Designing a nanobody against MoaE

The target is molybdenum cofactor biosynthesis protein MoaE from a Dehalococcoidia bacterium: MLIRVTSEQLHPQEAIDAVRQNEAGAIDVFLGIVRNSNKGRAVNHLVYEAYPSMAEKTMLELAEEAVERFDLTGSAVLHRTGRLEIGETSLLVAVSAGHRAATFEAGHWLVNEIKRRVPVWKKEVWADGEEWIEGPESLGIERAPASIQDS

The starting nanobody, numbered sequentially along its chain, is: QVQLQESGGGLVQAGGSLRVSCAASGRTSTIAATAWFRQAPGKEREFLAAMLLSGRTKYGDSVRGRFTISRDYAKNSVDLQLDGLRPEDTAVYYCAASTEIRKVTPPSHYDYWGQGTQVTVSS

Structure prediction before any mutation:
């Protein structure tokens, strides 16, 4: 079973192997990666913070829901925390199913639900400043970890 | 490796109850789901219930409302309470475990199986 919040680098092959099944005719993989710009500002790096145990619990529930909703053969979800450089992967999602349509539908649904519900917050760091700019829609900034609220 | 051992089977009169238990040993932290199946002579294995790692449960249509799956964290076991038993519930009851997040109803999705425990319901 592959559900993980970690400060370590994410490895797509690990997720691919976790969802590979003989009954599966398709695997779909999503990588959320750090871009070099956002809203016209050059991004130096990102910082992700989380409630790790709650984030893993929510990711597990979403992965189990995705399997049932889309008739998947397998599902894996990983989110990286800490400092991420440009081009590094912050979110890794893999799903497998008997046929390709289910994998595309599930991947899209699952990534959207992760961004909406998983308690992970994103800080953008620029040459001239930094700001916490995203969190889960369902929790907002007021429910963020104390380190985020004090900054 | 995961090892599974069923217990609690036996002979019971129609309308009675039994509790079957599935004890897990070995690398149990790798378990993503534990399920109960049964097989009567000449029939295919039938899905009864599953306990997912999140605590979510799923039941087969034929046993909904009569059977209850639960987890005993102290014994590291997944139990199935069998209520309102009928002669047609007579079967070997099997515990199974999967180490990946998969659809829980197909028997082919389970990596580990117990040897089974006999439940016999007399009329």
């Amino acid at each position: 079973m592959l559900i993980r919040v970690t400060s370590e680098q994410l490895h797509p092959q690990e997720a691919i192997d976790a969802v590979r099944q003989n009954e599966a005719g398709a695997i779909d993989v999503f990588l959320g990666i750090v871009r070099n710009s956002n809203k016209g500002r050059a991004v130096n790096h990102l910082v992700y913070e989380a409630y790790p145990s709650m984030a893993e619990k929510t990711m597990l529930e979403l992965a189990e829901e995705a399997v049932e909703r889309f008739d998947l053969t397998g599902s894996a979800v990983l989110h990286r925390t800490g400092r991420l450089e440009i081009g590094e992967t912050s979110l890794l999602v893999a799903v497998s199913a008997g046929h390709r349509a289910a994998t595309f539908e599930a991947g899209h649904w699952l990534v959207n639900e992760i961004k909406r519900r998983v308690p992970v917050w994103k800080k953008e760091v620029w040459a001239d400043g930094e700001e916490w700019i995203e969190g889960p829609e369902s929790l907002g900034i007021e429910r963020a970890p104390a380190s985020i609220q004090d900054s | 490796q995961v090892q599974l051992q069923e217990s609690g089977g036996g002979l019971v009169q129609a309308g009675g109850s039994l509790r079957v238990s599935c004890a897990a040993s070995g690398r149990t932290s790798t378990i993503a789901a534990t399920a109960w199946f049964r097989q009567a002579p000449g029939k295919e294995r039938e899905f009864l219930a599953a306990m997912l790692l999140s605590g979510r449960t799923k039941y087969g249509d034929s046993v909904r409302g009569r059977f209850t799956i639960s987890r005993d964290y102290a014994k590291n076991s997944v139990d199935l309470q069998l209520d309102g038993l009928r002669p047609e519930d007579t079967a070997v009851y099997y515990c199974a475990a999967s180490t990946e997040i998969r659809k829980v109803t197909p028997p082919s999705h389970y990596d580990y199986w117990g040897q089974g425990t006999q439940v016999t319901v007399s009329s």

Every structure and every effect on binding described here is computed rather than measured.

Binder Ile101, in CDR3, rests against target Met1, Ile3, Leu60, Ala63 and Glu64 and shares a backbone hydrogen bond with Ser75. What does p.Ile101Gln do? It underperforms in silico, with no reliable binding pose. A polar amide probably suits this largely nonpolar patch poorly.

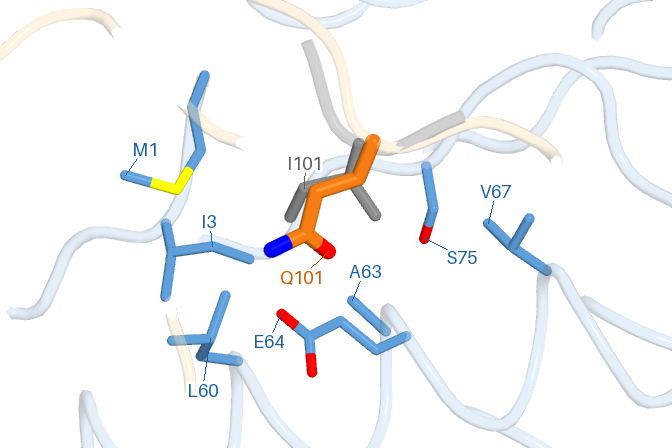
The p.Ile101Gln variant is overlaid on the earlier pose, with the old side chain gray, the new one orange, and target residues including Met1, Ile3 and Leu60 blue. Throughout, dashed lines are the polar contacts of just the one model drawn; only those that persist from model to model count as bonds in the text.

What if p.Ile101Gln comes with p.Lys103Ala, which removes the binder's salt bridge to target Asp71? The pair is expected to reduce affinity, and its placement is uncertain. Glutamine alone already does harm, so alanine's part is unclear.

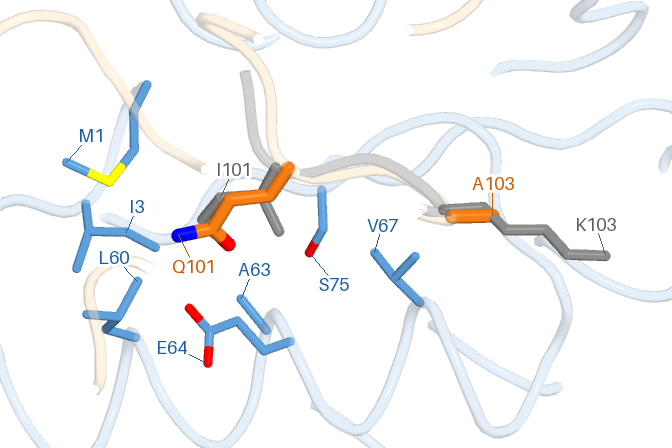
Here p.Ile101Gln and p.Lys103Ala are overlaid on the earlier pose near target Met1, Leu60 and Glu64.

In CDR2, binder Leu52 leans on target Glu64. Does its isomer, through p.Leu52Ile, make a difference? The modelled interface deteriorates, and no dependable pose emerges. Branching nearer the backbone may fit awkwardly here.

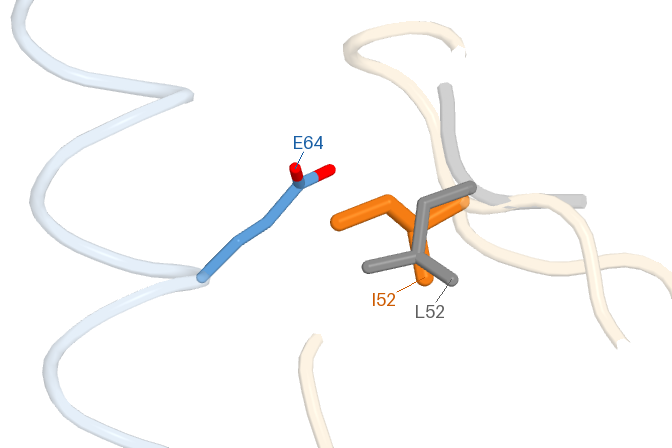
An overlay on the earlier pose shows p.Leu52Ile beside target Glu64.

Binder Leu53 touches target Met1 and Leu60. How does the larger hydrophobe of p.Leu53Trp fare? It underperforms in silico and cannot be placed reliably, perhaps because the indole ring needs more room than it has.

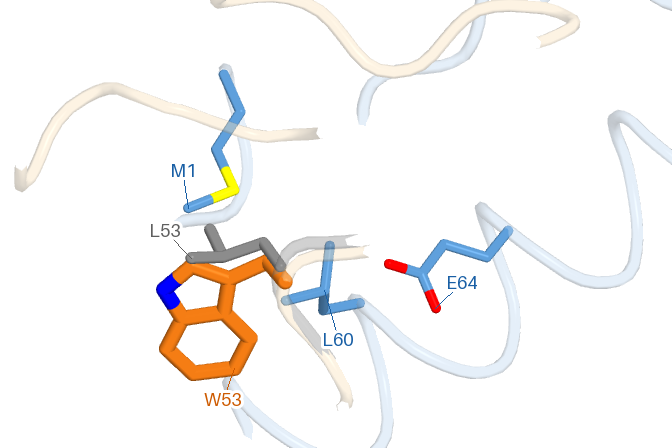
The p.Leu53Trp site appears with target Met1, Leu60 and Glu64.

Binder Arg56 lies against target Glu65 and forms a salt bridge with Glu68. What follows from p.Arg56Tyr? The substitution is expected to reduce affinity and leaves the pose unresolved. Losing a positive charge beside an acidic helix is the likely cost.

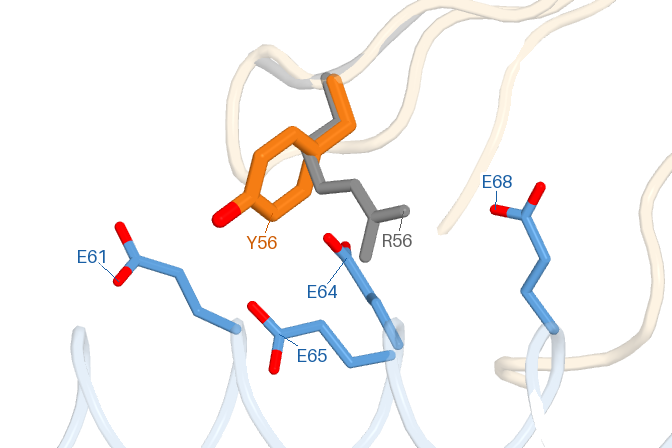
Target Glu65 and Glu68 accompany p.Arg56Tyr, overlaid on the earlier pose.

The parent sequence, the best so far, is still the starting one, with binder Ile101 on the patch around target Met1 and Leu60. What about p.Ile101Met? The modelled interface improves greatly, and this becomes the parent sequence. Met101 touches target Met1, Ala63, Glu64 and now Val67, giving up Ile3, Leu60 and Ser75. Binder Leu53 gains a backbone hydrogen bond to target Glu64, and binder Ser54 and Arg56 reach target Glu61, while binder Leu53, Thr99 and Glu100 lose contacts with target Met1. A flexible, unbranched hydrophobe may let the loops settle along the helix.

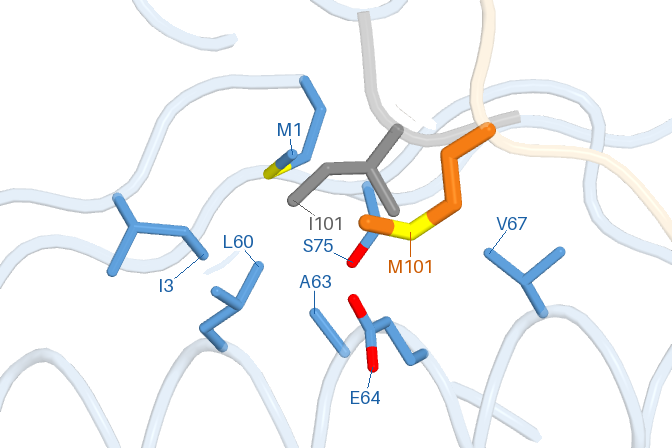
The p.Ile101Met site is shown among target Met1, Ala63, Glu64 and Val67.

Binder Leu52 still leans on target Glu64, so what does p.Leu52Tyr bring? It outperforms the parent sequence in silico and is carried forward. Tyr52 lies against both Glu64 and Glu68 of the target and hydrogen-bonds to Glu68, although binder Ser54 leaves target Glu61. The ring seems long enough to span a helical turn and bring its hydroxyl to a carboxylate.

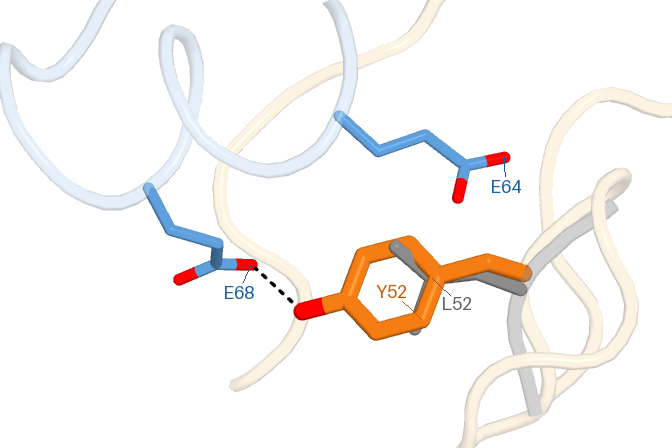
Target Glu64 and Glu68 are drawn beside p.Leu52Tyr.

With Tyr52 spanning those glutamates, how does a hydroxyl on a short side chain compare, as in p.Tyr52Ser? This is expected to reduce affinity sharply. Ser52 hydrogen-bonds to target Glu64 but misses Glu68, and binder Arg56 trades a salt bridge with target Glu64 for contact with Glu65. The ring's reach and surface apparently matter.

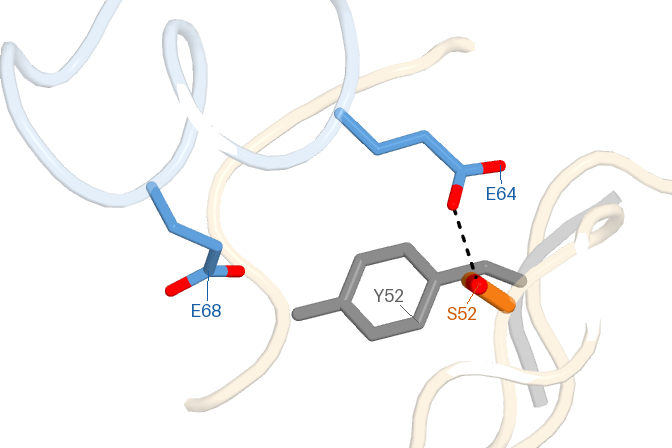
The p.Tyr52Ser site appears with target Glu64 and Glu68.

Binder Val104 makes a backbone hydrogen bond to target Glu68. Does its side chain matter, as p.Val104Asn tests? The modelled interface deteriorates severely, with no trustworthy pose. A backbone contact does not explain this, though valine may help shape CDR3.

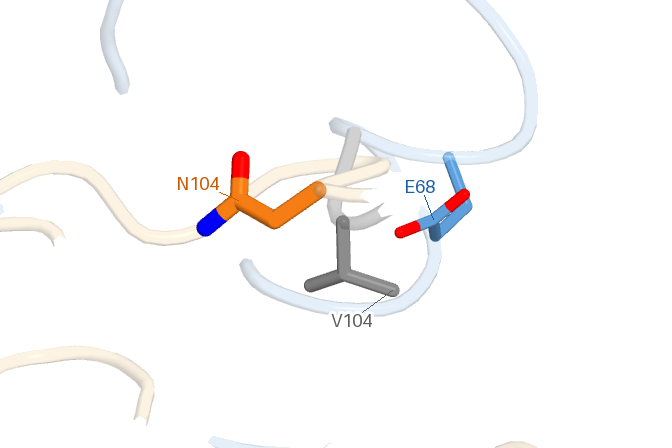
Overlaid on the earlier pose, p.Val104Asn sits by target Glu68.

Binder Met101 now touches target Met1, Glu64 and Val67. With Tyr52 in place, what does the reversal p.Met101Ile do? It underperforms in silico. Isoleucine touches the same residues, so the contacts alone do not account for the difference.

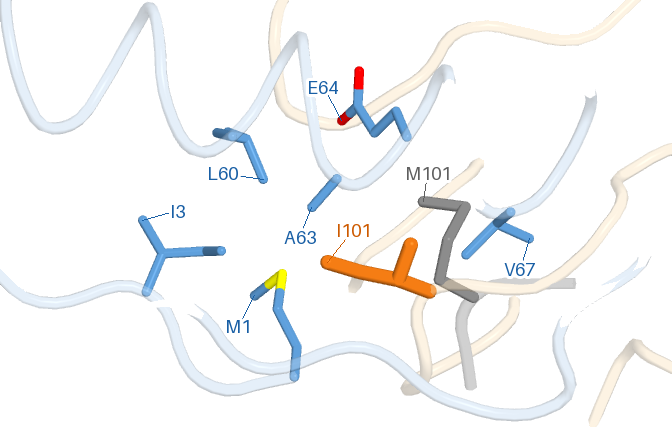
Target Met1, Glu64 and Val67 surround p.Met101Ile.

Back at binder Val104, with its backbone bond to target Glu68, what does the positive charge of p.Val104Arg offer? It is expected to reduce affinity greatly, and no reliable pose is found. Asparagine and arginine both lack valine's compact, branched, nonpolar shape, which the loop may need.

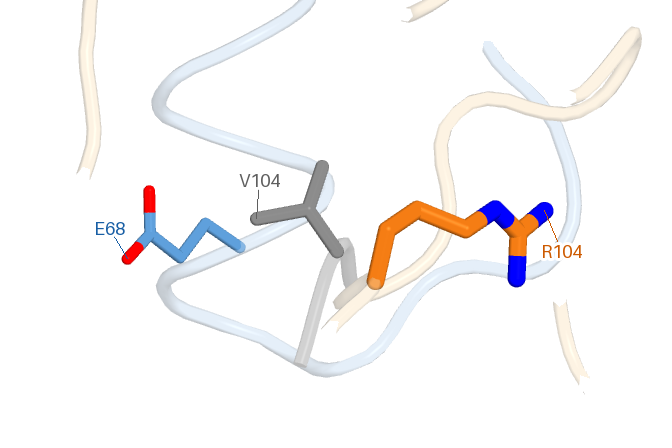
The p.Val104Arg site is shown with target Glu68.

Binder Glu100 only grazes target Gln21. What happens when p.Glu100Arg reverses its charge? The modelled interface improves, and Arg100 joins the parent sequence. It forms a salt bridge with target Glu23, plausibly turning repulsion from that loop into attraction.

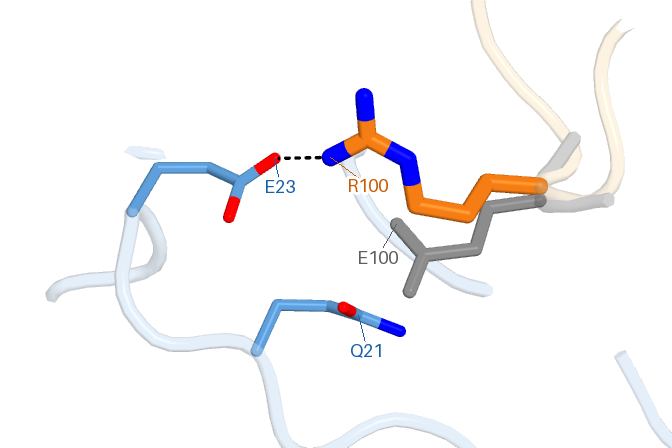
Target Gln21 and Glu23 are drawn with p.Glu100Arg.

Beside the new arginine, binder Met101 contacts target Met1, Ala63, Glu64 and Val67. How does p.Met101Ile fare in this round? It underperforms in silico again. Isoleucine keeps those partners, and binder Arg100 even gains a hydrogen bond to target Gln21, so the contacts leave the loss unexplained.

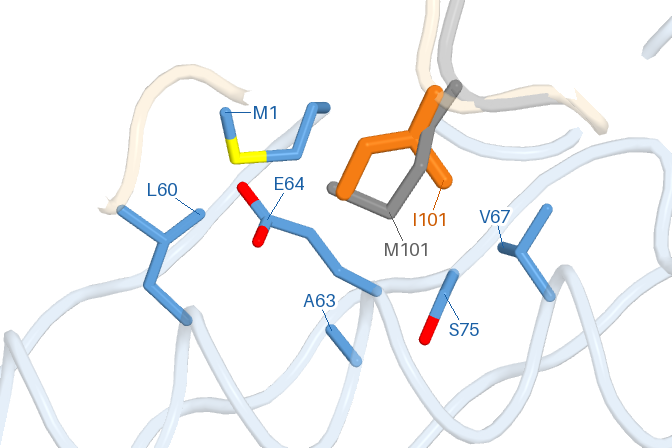
Here p.Met101Ile appears among target Met1, Ala63, Glu64 and Val67.

Binder Tyr52 hydrogen-bonds to target Glu68, while binder Ser54 touches target Leu60, makes backbone hydrogen bonds to Lys57 and Glu64, and bonds to Glu64 through its hydroxyl too. What comes of p.Tyr52Phe with p.Ser54Asp? The modelled interface deteriorates markedly, and the pose becomes uncertain. Both hydroxyls are gone and aspartate may repel Glu64, but this round cannot separate the two substitutions.

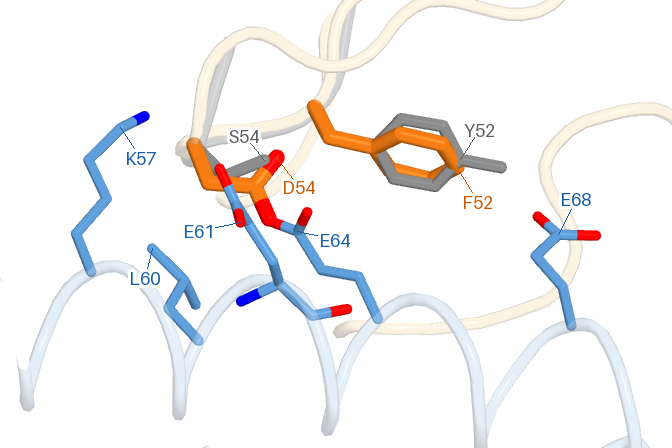
Overlaid on the earlier pose, p.Tyr52Phe and p.Ser54Asp appear with target Lys57, Leu60, Glu64 and Glu68.

Suppose binder Ser54, held against target Lys57, Leu60 and Glu64, changes alone through p.Ser54Tyr? The variant underperforms heavily in silico, without a dependable pose. A position this close to the helix probably has no room for a ring.

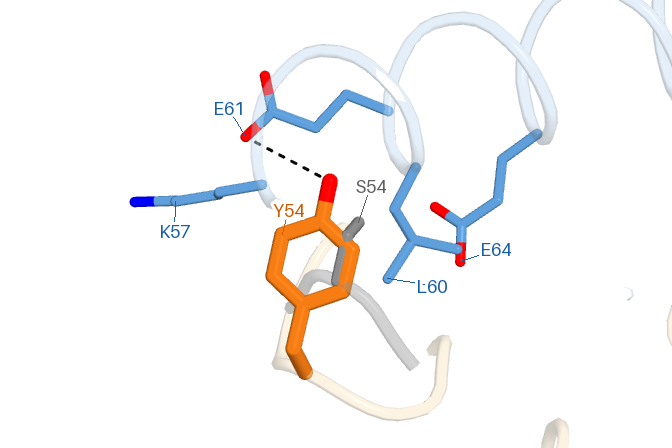
The p.Ser54Tyr site is drawn with target Lys57, Leu60 and Glu64.

Binder Ala32, in CDR1, has no lasting target contact, and binder Lys103 rests on target Glu68 and Asp71. What do p.Ala32Glu and p.Lys103Arg do together? They are expected to enhance affinity, and both are kept. Glu32 touches target Met1 and hydrogen-bonds to its backbone. Arg103 retains lysine's partners and adds hydrogen bonds to the backbone of target Glu68 and Arg69. Elsewhere, binder Arg100 bonds to target Gln21 and binder Arg102 pairs with target Asp71, while binder Ser54 and Met101 lose target Lys57 and Ala63, respectively. Glutamate may suit the start of the target chain, and arginine the carbonyls at the helix end, but neither can be credited alone.

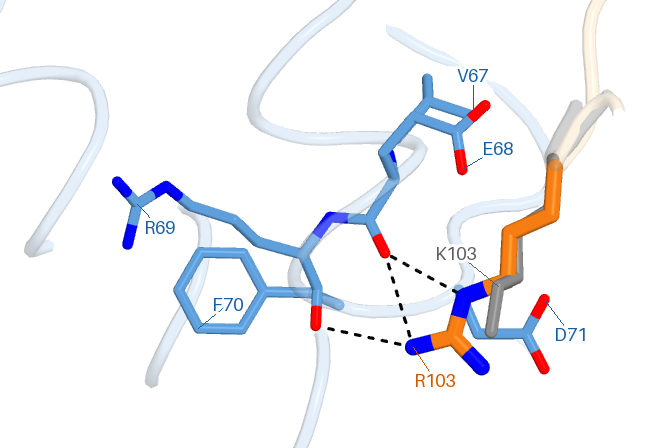
The p.Lys103Arg site appears with target Glu68, Arg69 and Asp71.

Binder Met101 sits against target Met1, Val67 and the acidic Glu64. How does p.Met101Lys, similarly flexible but charged, compare? The modelled interface deteriorates greatly, leaving no reliable placement. Burying a charge by Met1 and Val67 probably costs more than Glu64 can repay.

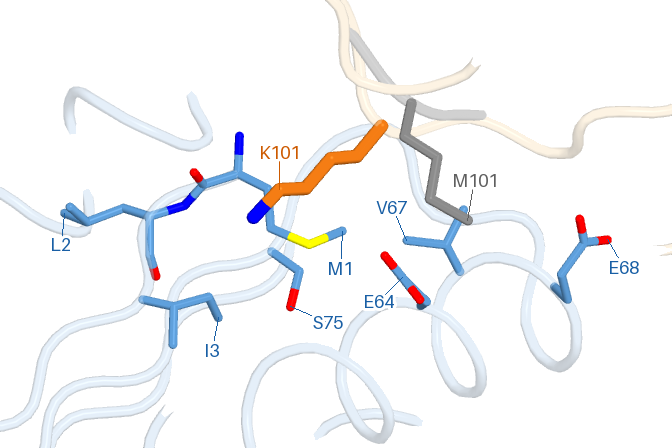
An overlay on the earlier pose shows p.Met101Lys near target Met1, Glu64 and Val67.

And what if p.Met101Tyr puts a ring into that same space between target Met1, Glu64 and Val67? This is expected to reduce affinity substantially. Tyr101 touches Met1 and Glu64 and hydrogen-bonds to the latter, but loses Val67. Binder Glu32 and Arg100 also stop resting against target Met1 and Gln21, respectively, suggesting that the rigid ring displaces its neighbours.

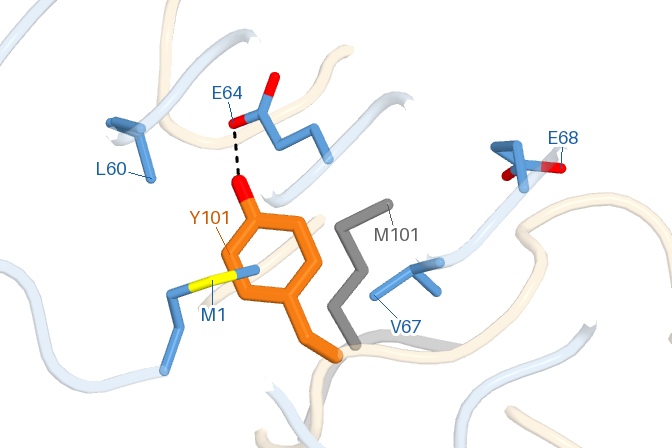
Target Met1, Glu64 and Val67 are shown around p.Met101Tyr.

The best design overall carries p.Ala32Glu, p.Leu52Tyr, p.Glu100Arg, p.Ile101Met and p.Lys103Arg, has a confidently predicted interface, and far outperforms the start in silico: QVQLQESGGGLVQAGGSLRVSCAASGRTSTIEATAWFRQAPGKEREFLAAMYLSGRTKYGDSVRGRFTISRDYAKNSVDLQLDGLRPEDTAVYYCAASTRMRRVTPPSHYDYWGQGTQVTVSS

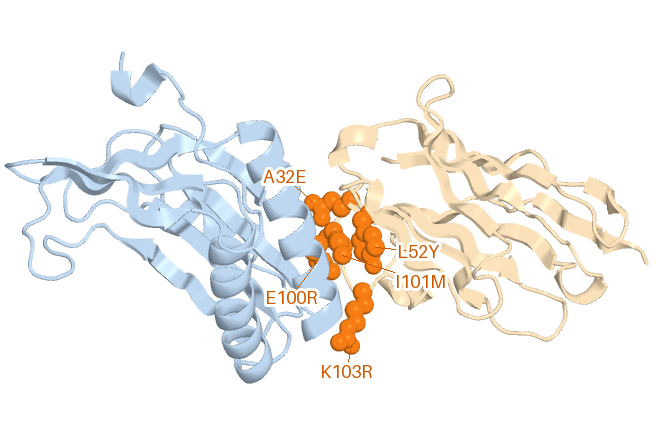
The final complex shows the target in pale blue and the binder in pale orange, with side chains that differ from the start as orange spheres.

What, then, does this target want from a binder? The predictions favor a flexible, nonpolar methionine at binder position 101, against target Met1 and Val67. Along the target's acidic helix, they favor binder Tyr52 across Glu64 and Glu68, with leucine at 53, a small serine at 54 and arginine at 56. Binder Lys58, never varied, adds a salt bridge to target Glu68. Toward target Glu23 and Asp71, they favor a positive CDR3, with Arg100 alongside the untested Arg102, while Arg103 and the CDR1 residue Glu32 are supported only as a pair. They disfavor branched, polar, charged or aromatic replacements for Met101, serine or isoleucine at 52, bulky rings at 53 and 54, tyrosine at 56, and polar or charged replacements for Val104.